Biochemist: The target is a carrier domain of tyrocidine synthase 2 from Brevibacillus parabrevis, and the binder is a nanobody of 120 residues.

The target sequence is: APTTELEQKLVAIWEQILGVSPIGIQDHFFTLGGHSLKAIQLISRIQKECQADVPLRVLFEQPTIQALAAYVEGGE

The starting design is: QGQLVESGGGLVQPGGSLRLSCADAGDGFSKNGMAWYRQAPGKERELVARIDTEGRTTYADFVKGRFTISRDNAKSTLYLQMNSLKPEDTAMYYCAREVRLTPATEELYWGQGTRVTVSA

Folding the sequences together gives this model.
């Protein structure tokens, strides 16, 4: 279950982009029906809604909400 | 390893029901997440439903409560109960096994599919 405000935002973004629910924070983007076009849309939405720039490679290397939230929060 | 074999597809009228089955011939069925995908002609394959090893389920928004995914680990079989079928549900339906290779990497292994046609 999402435990932070950021994780809650990311769950909502993922559910909207992927069109599936419910989504757990350890579920993998690509086994939830994700693909390259949706990955690009996801990164754009995170930039707009979370004011965070996430490289596409981070999603491909660690494709979970938990990992993305940690990346954004560690933002250095 | 282990082949996935789908069955239960067919022709049905709108509002009808079908139950899809997927037999997993491999060992370790209970250790893998499982899913149903579908692909209509000219469209991308899309997730319909998934069920993890603990029985947690995720559904596509278009399902809207009409379909139920379930698994029987003793029979190594995945099911999709499809009710209130619509012409838009016409597609090839694929069983998929989710195999975690590393904590960061999952792969999908596919069956050959079973055809569902919903037509008046």
């Amino acid at each position: 279950a999402p435990t932070t405000e950021l994780e809650q935002k990311l769950v909502a973004i993922w559910e909207q982009i992927l069109g599936v629910s419910p989504i757990g924070i350890q579920d993998h983007f690509f086994t939830l029906g994700g693909h390259s076009l949706k990955a690009i849309q996801l990164i754009s939405r995170i930039q707009k809604e979370c004011q965070a720039d996430v490289p596409l490679r981070v999603l491909f290397e660690q494709p979970t909400i938990q990992a993305l939230a940690a990346y954004v929060e560690g933002g250095e | 390893q282990g082949q996935l074999v789908e069955s239960g597809g067919g022709l049905v009228q709108p509002g009808g029901s079908l139950r899809l089955s997927c037999a997993d011939a491999g060992d370790g069925f209970s250790k893998n997440g499982m899913a149903w995908y579908r692909q209509a002609p000219g469209k991308e394959r899309e997730l319909v439903a998934r069920i993890d090893t603990e029985g947690r389920t995720t559904y596509a928004d278009f399902v809207k409560g009409r379909f139920t995914i379930s698994r029987d680990n003793a029979k190594s079989t995945l099911y999709l109960q499809m009710n209130s079928l619509k012409p838009e549900d016409t597609a090839m339906y694929y069983c998929a096994r989710e195999v975690r290779l590393t904590p960061a990497t999952e792969e999908l292994y596919w069956g050959q599919g079973t055809r569902v046609t919903v037509s008046a």

Where does the nanobody sit?

Structural biologist: On a patch of loops and helices that includes target residues Gly19 to Pro22, Asp27, His28, Thr31 and Leu32. The binder's CDR2 runs along the first stretch and reaches Asp27 and Leu32, CDR3 covers His28 and Thr31, and some framework residues join in. All structures and changes in binding here are computed, not measured.

Biochemist: Each trial edits the best binder so far, the reference, which for now is the starting design. What happens with Thr58 to His, Glu98 to Thr and Thr105 to Tyr?

Structural biologist: The set is predicted to impair binding severely. In the reference, CDR2's Thr58 lies against target Val20 and Ser21 and hydrogen-bonds to the Pro22 backbone. In CDR3, Glu98 rests on target Thr31, and Thr105 grazes target His28. The variant cannot be placed reliably, and no single edit can be blamed.

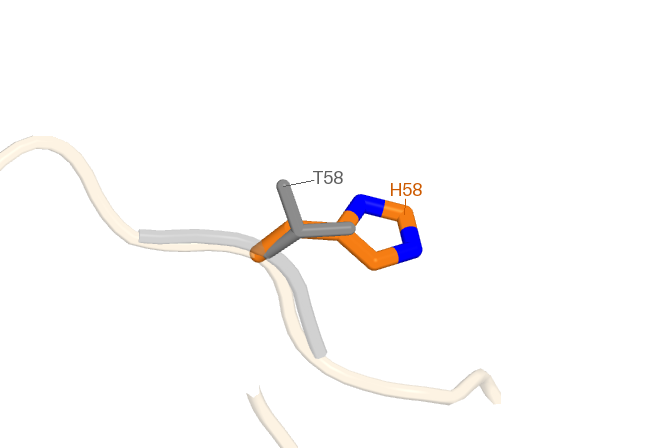
Thr58 to His, with the old binder laid onto the new pose, the old side chain gray and the new one orange; target residues, otherwise blue, are too distant to be drawn. Only one of the repeated predictions is pictured each time, with dashes for its possible hydrogen bonds; the discussion ignores those that don't recur across predictions.

Biochemist: What about Thr58 to Val?

Structural biologist: It slightly underperforms in silico. Valine has threonine's shape without the hydroxyl, so it meets target Val20 and Leu32 but gives up the hydrogen bond to Pro22. Nearby, binder Arg50 trades its salt bridge with target Asp27 for contact with Thr31. The small cost could come from either change.

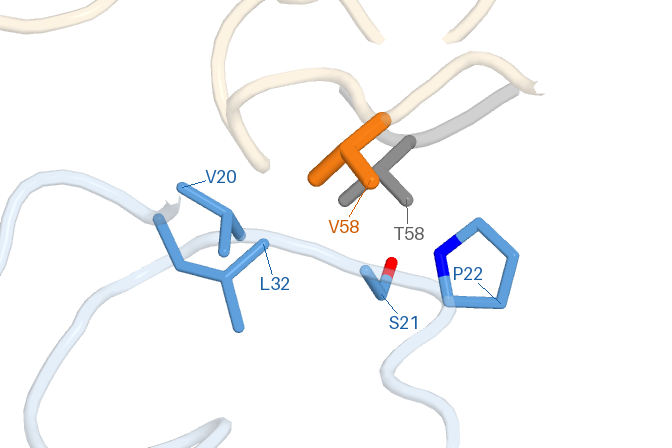
Thr58 to Val, with target Val20, Ser21, Pro22 and Leu32.

Biochemist: And Arg100 to Glu, in CDR3?

Structural biologist: The predicted effect is neutral, so the reference stands. Arginine hydrogen-bonds to target His28, whereas glutamate finds no lasting partner. Since even a charge reversal is tolerated, that bond seems to be worth little.

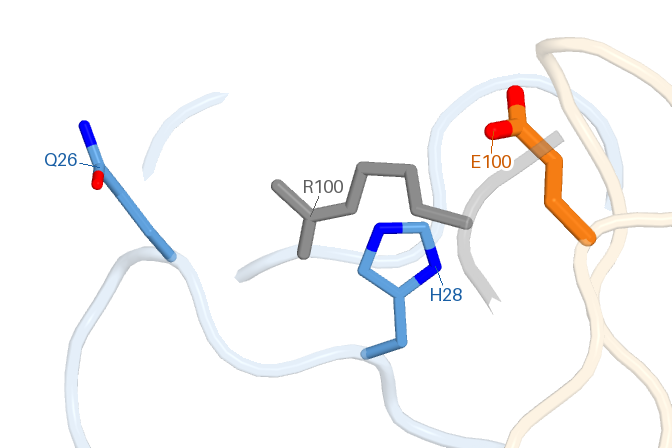
Arg100 to Glu, with target Gln26 and His28.

Biochemist: How do Arg50 to Leu, Thr58 to Met and Glu98 to Thr fare together?

Structural biologist: They are expected to hurt badly. They replace the CDR2 arginine that pairs with target Asp27, the threonine that bonds to target Pro22 and the glutamate on target Thr31. No dependable arrangement of the complex emerges, so the new contacts are unknown.

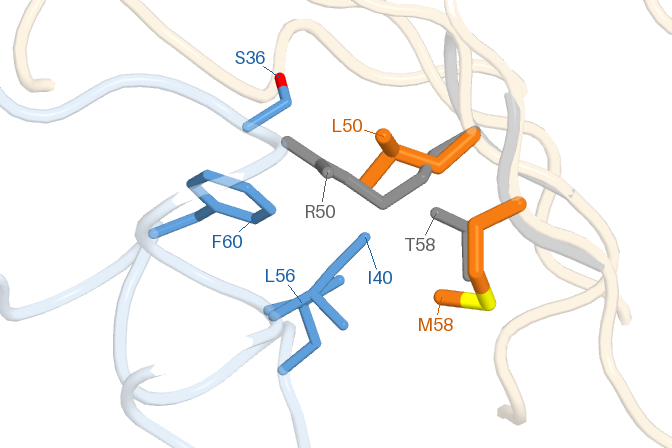
Arg50 to Leu and Thr58 to Met, with the old binder laid onto the new pose and target Ser36, Ile40, Leu56 and Phe60.

Biochemist: What does Leu108 to His do?

Structural biologist: It is predicted to impair binding. This CDR3 leucine rests against target Thr31, and with histidine the binder's placement becomes uncertain. A polar ring may be a poor substitute for a hydrocarbon side chain here.

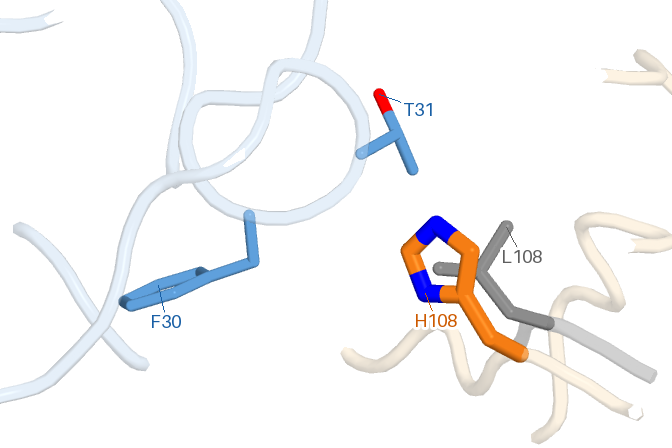
Leu108 to His, with target Phe30 and Thr31.

Biochemist: And Leu108 to Gly?

Structural biologist: The predicted effect is strongly negative. Glycine removes the side chain that meets target Thr31, and again there is no trustworthy pose. It also frees the backbone, so a looser CDR3 may add to the loss of nonpolar surface.

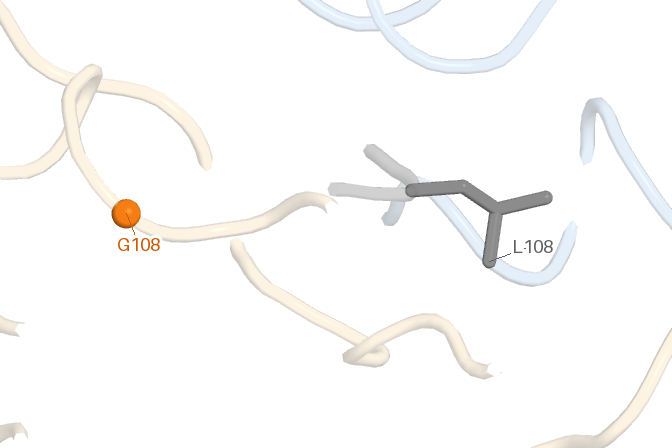
Leu108 to Gly, with the old binder laid onto the new pose and no target residue near enough to draw.

Biochemist: What comes of Glu106 to Val, also in CDR3?

Structural biologist: Predicted binding is about unchanged, and the edit is not kept. Both side chains touch target His28 and Thr31, but valine cannot make glutamate's hydrogen bond to Thr31. Its nonpolar contact may roughly repay that loss.

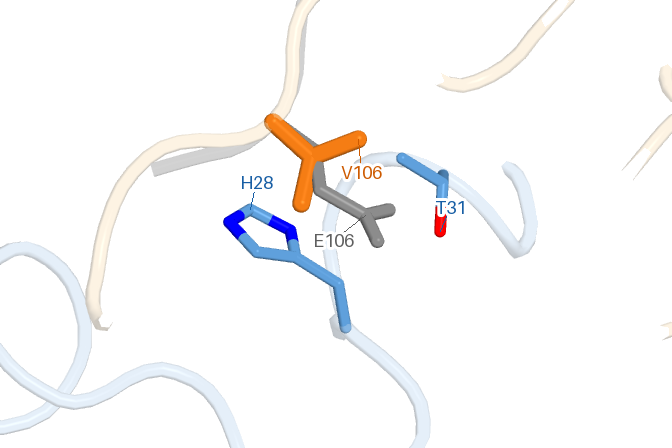
Glu106 to Val, with target His28 and Thr31.

Biochemist: How about Thr58 to Ala?

Structural biologist: It ties with the reference in silico, so threonine stays. Alanine loses the hydrogen bond and only brushes target Val20, Ser21, Pro22 and Leu32. Threonine's contacts therefore look dispensable, although new ones elsewhere, such as binder Leu47 against target Gly33, may compensate.

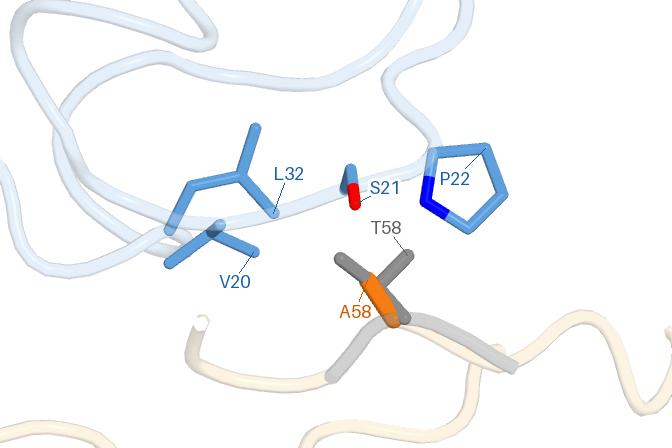
Thr58 to Ala, with target Val20, Ser21, Pro22 and Leu32.

Biochemist: What is the outcome of Arg50 to Val?

Structural biologist: It is expected to hurt greatly. Arginine forms a salt bridge with target Asp27 and lies against Leu32, while the valine variant has no credible pose. This edit stands alone, so it points to position 50 itself, probably to a need for reach, positive charge or both.

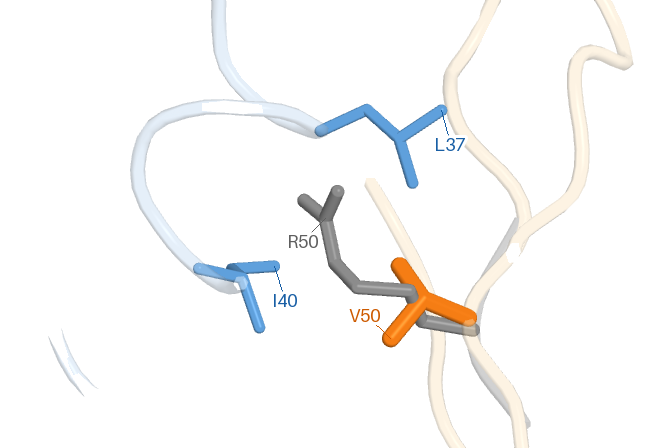
Arg50 to Val, with the old binder laid onto the new pose and target Leu37 and Ile40.

Biochemist: And Tyr59 to Ser in CDR2, with Pro103 to Thr and Ala104 to Leu in CDR3?

Structural biologist: The predicted effect is mildly negative. Ser59 keeps the backbone hydrogen bond to target Ser21, and Leu104 settles against target Glu61 and Gln62, where alanine hardly reaches the surface. However, Thr103 loses proline's backbone hydrogen bond to target His28, and binder Arg50 loses its salt bridge. The losses may just outweigh the added packing.

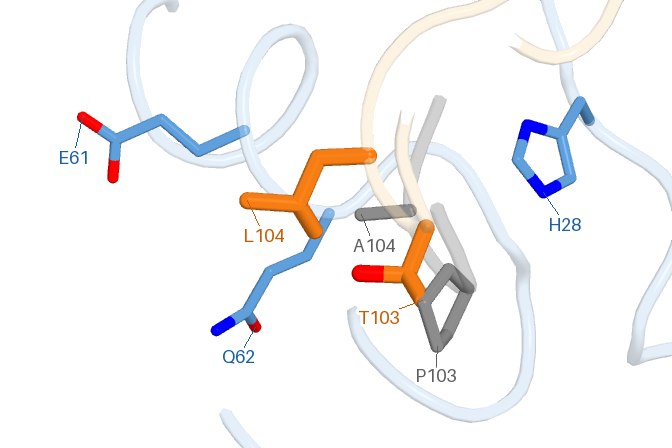
Ala104 to Leu and Pro103 to Thr, with target His28, Glu61 and Gln62.

Biochemist: What about Thr57 to Ile, in CDR2?

Structural biologist: It is predicted to make no real difference, and the starting design remains the reference. Either residue only skims target Pro22, so the extra hydrocarbon probably has nothing to bury against.

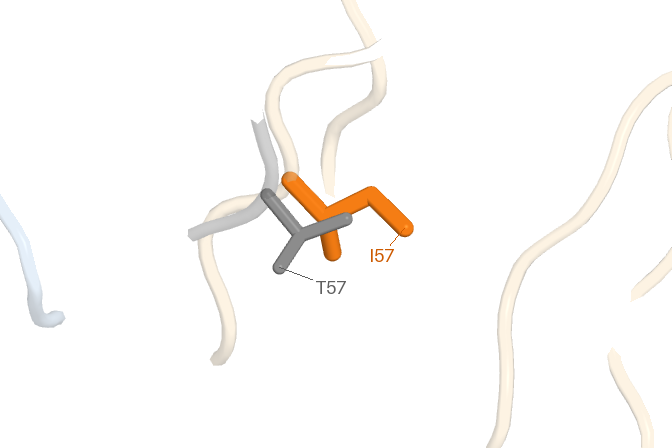
Thr57 to Ile, with no target residue near enough to draw.

Biochemist: How do Thr58 to Val, Arg100 to Phe and Leu108 to Phe fare together?

Structural biologist: They are predicted to improve binding, and this variant becomes the reference. Val58 loses the bond to target Pro22 but adds Leu32 to its contacts with Val20 and Ser21. Phe100 lies against target His28 in place of a hydrogen bond, and Phe108 reaches target Phe30 as well as Thr31. Meanwhile, binder Arg50 moves from target Asp27 to Thr31, and binder Glu106 loses its hydrogen bond to Thr31 and its contact with His28. Val58 alone is slightly unfavorable, so the phenylalanines or the combination probably account for the gain.

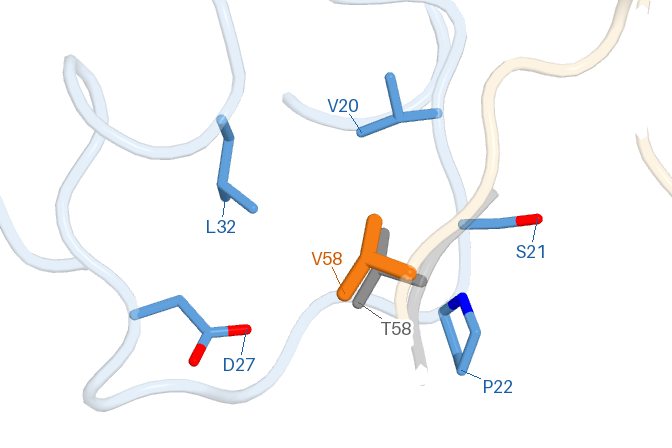
Thr58 to Val, with target Val20, Ser21, Pro22, Asp27 and Leu32.

Biochemist: On that reference, what does Tyr59 to Thr do?

Structural biologist: It is expected to help a little, and it is carried forward. Both residues make the same backbone-to-backbone hydrogen bond with target Ser21, so the contacts do not explain the gain.

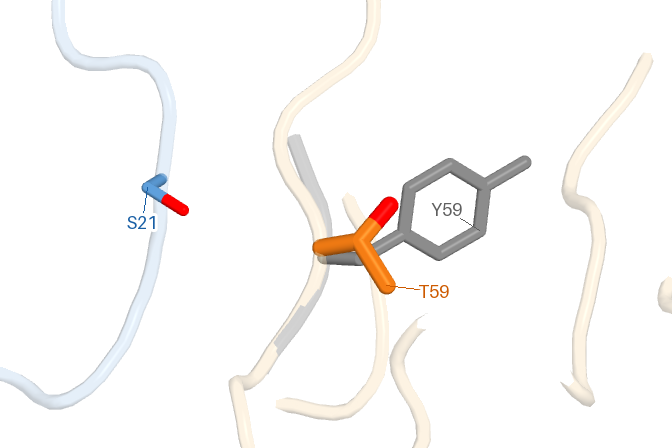
Tyr59 to Thr, with target Ser21.

Biochemist: And Glu106 to Ser?

Structural biologist: It underperforms slightly in silico. Glutamate leans on target Thr31, which the shorter serine scarcely reaches. Binder Pro103 also loses its bond to target His28, although Arg50 regains its salt bridge. Position 106 seems to benefit from enough bulk to cover the target threonine.

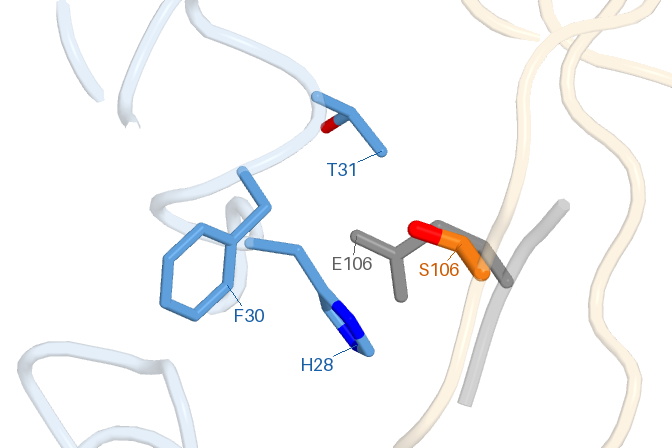
Glu106 to Ser, with target His28, Phe30 and Thr31.

Biochemist: What happens with Arg50 to Thr, Arg56 to Asn and Glu106 to Gln?

Structural biologist: The predicted effect is large and negative. In the reference, Arg50 hydrogen-bonds to target Thr31, Glu106 touches the same residue, and CDR2's Arg56 supplies the salt bridge to target Asp27 and a bond to the Pro22 backbone. The variant has no reliable placement. Losing both arginines near an acidic residue is a plausible cause, but the trial does not separate the edits.

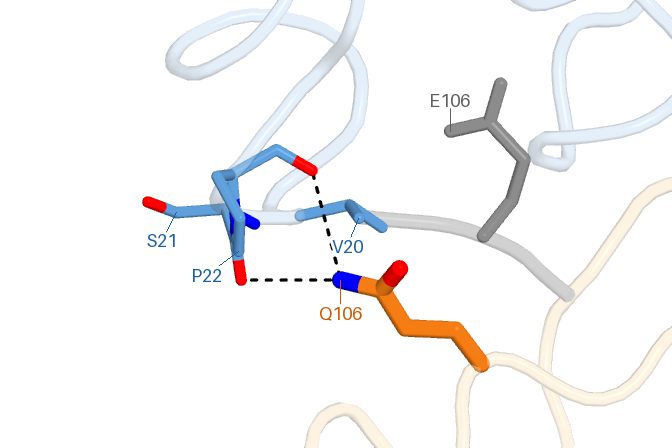
Glu106 to Gln, with the old binder laid onto the new pose and target Val20, Ser21 and Pro22.

Biochemist: And Arg56 to Lys, Val58 to Arg and Thr59 to Asp, all in CDR2?

Structural biologist: These are predicted to impair binding sharply. The original residues hold target Asp27, Leu32 and the stretch from Val20 to Pro22, and the new pose is too uncertain to read. A long, charged arginine may fit badly between target Val20 and Leu32, though either of the other edits could contribute.

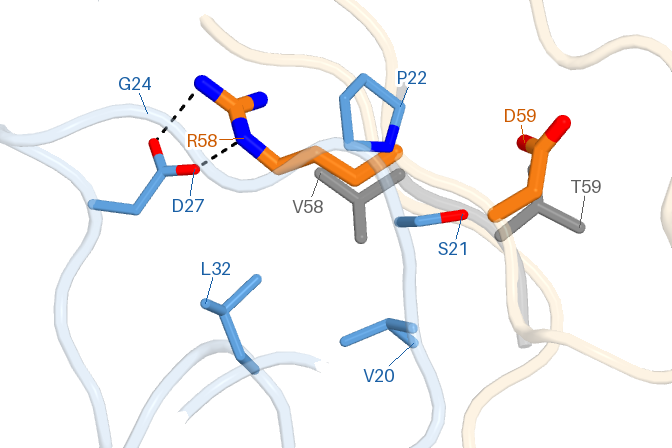
Val58 to Arg and Thr59 to Asp, with target Val20, Ser21, Pro22, Gly24, Asp27 and Leu32.

Biochemist: How about Phe100 to His?

Structural biologist: It is expected to hurt. Phenylalanine sits against target His28, while histidine keeps no stable contact, and binder Arg56 loses its bond to target Pro22. A ring alone is apparently not enough, and the larger, less polar one seems to suit this spot.

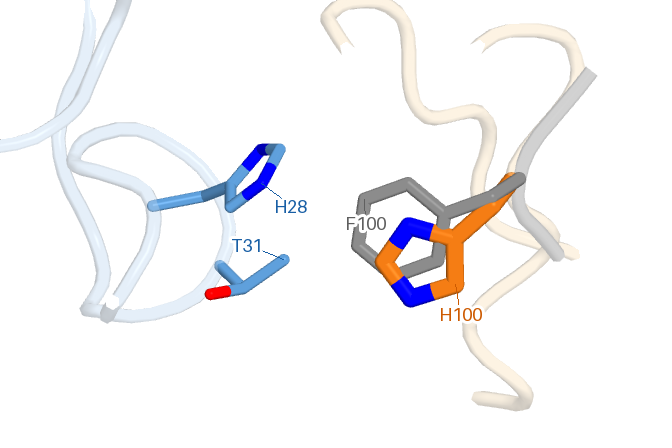
Phe100 to His, with target His28 and Thr31.

Biochemist: What comes of Phe108 to Pro?

Structural biologist: The two perform alike in silico, so phenylalanine stays. Proline gives up the contact with target Thr31, while binder Pro103 exchanges its bond to target His28 for packing against Phe30 and Phe60. CDR3 may compensate by resettling, which suggests that direct contact from position 108 is optional in this setting.

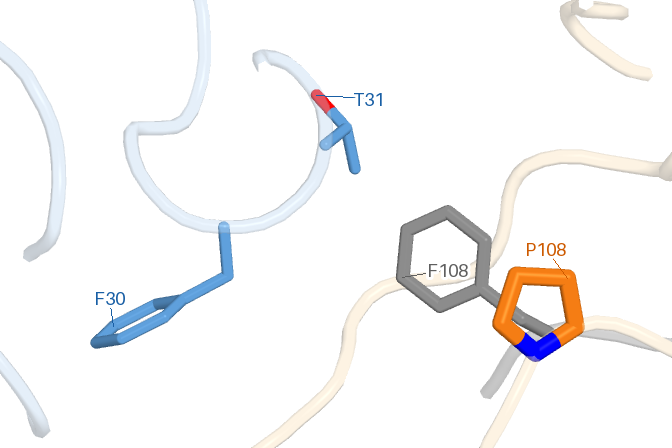
Phe108 to Pro, with target Phe30 and Thr31.

Biochemist: And Glu106 to Val on the current reference?

Structural biologist: It is predicted to improve binding greatly, and it is kept. Valine rests on target Thr31 as glutamate does, binder Ala104 gains contact with target Pro63, and binder Arg56 loses its bond to target Pro22. The same edit is neutral in the starting design, where glutamate hydrogen-bonds to Thr31. Here that bond is already gone, so valine may remove a poorly satisfied charge at little cost. The contacts alone do not explain the size of the gain.

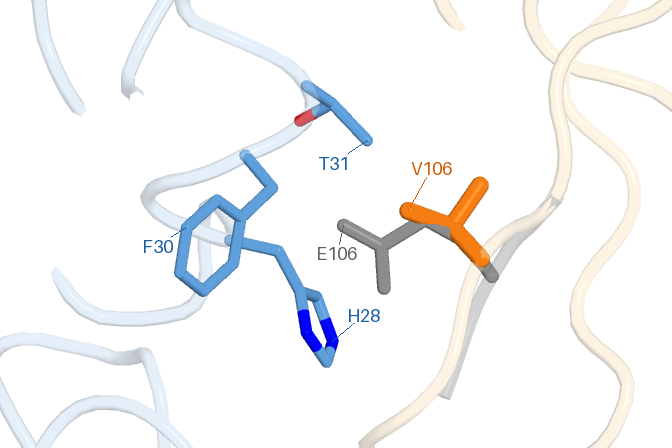
Glu106 to Val, with target His28, Phe30 and Thr31.

Biochemist: Which design is best overall?

Structural biologist: That one, which far outperforms the starting design in silico and has a confidently predicted interface. It carries Thr58 to Val, Tyr59 to Thr, Arg100 to Phe, Glu106 to Val and Leu108 to Phe.

Its sequence is: QGQLVESGGGLVQPGGSLRLSCADAGDGFSKNGMAWYRQAPGKERELVARIDTEGRTVTADFVKGRFTISRDNAKSTLYLQMNSLKPEDTAMYYCAREVFLTPATVEFYWGQGTRVTVSA

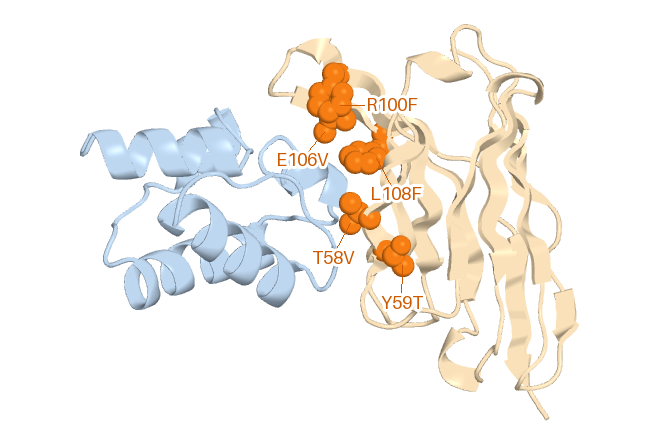
The whole final complex, with the target pale blue, the binder pale orange and the side chains that differ from the start as orange spheres.

Biochemist: So what does this target want from a binder?

Structural biologist: The predictions favor a largely nonpolar CDR3 surface over target His28 and Thr31, with phenylalanine at binder position 100 and valine at 106, whose benefit appears only alongside the other retained edits. Binder Glu98 also touches Thr31, Pro103 bonds to His28 through its backbone, and Ala104 meets target Pro63. Binder position 108 accepts leucine, phenylalanine or proline in the settings tried.

In CDR2, they favor keeping Arg50, which ends up on target Thr31, and Arg56, which pairs with target Asp27, although Arg56 is never edited alone. A small, uncharged residue suits position 58, beside target Val20 and Leu32. Binder Thr59 and framework Asp61 hold target Ser21 and Gly19 through backbone hydrogen bonds, and framework Leu47 covers target Leu32 and Gly33.

In the binder, the predictions argue against shortening Arg50, against histidine at 100, against histidine or glycine at 108 and, mildly, against serine at 106. Large residues at 58 are also suspect, though they appear only together with other edits.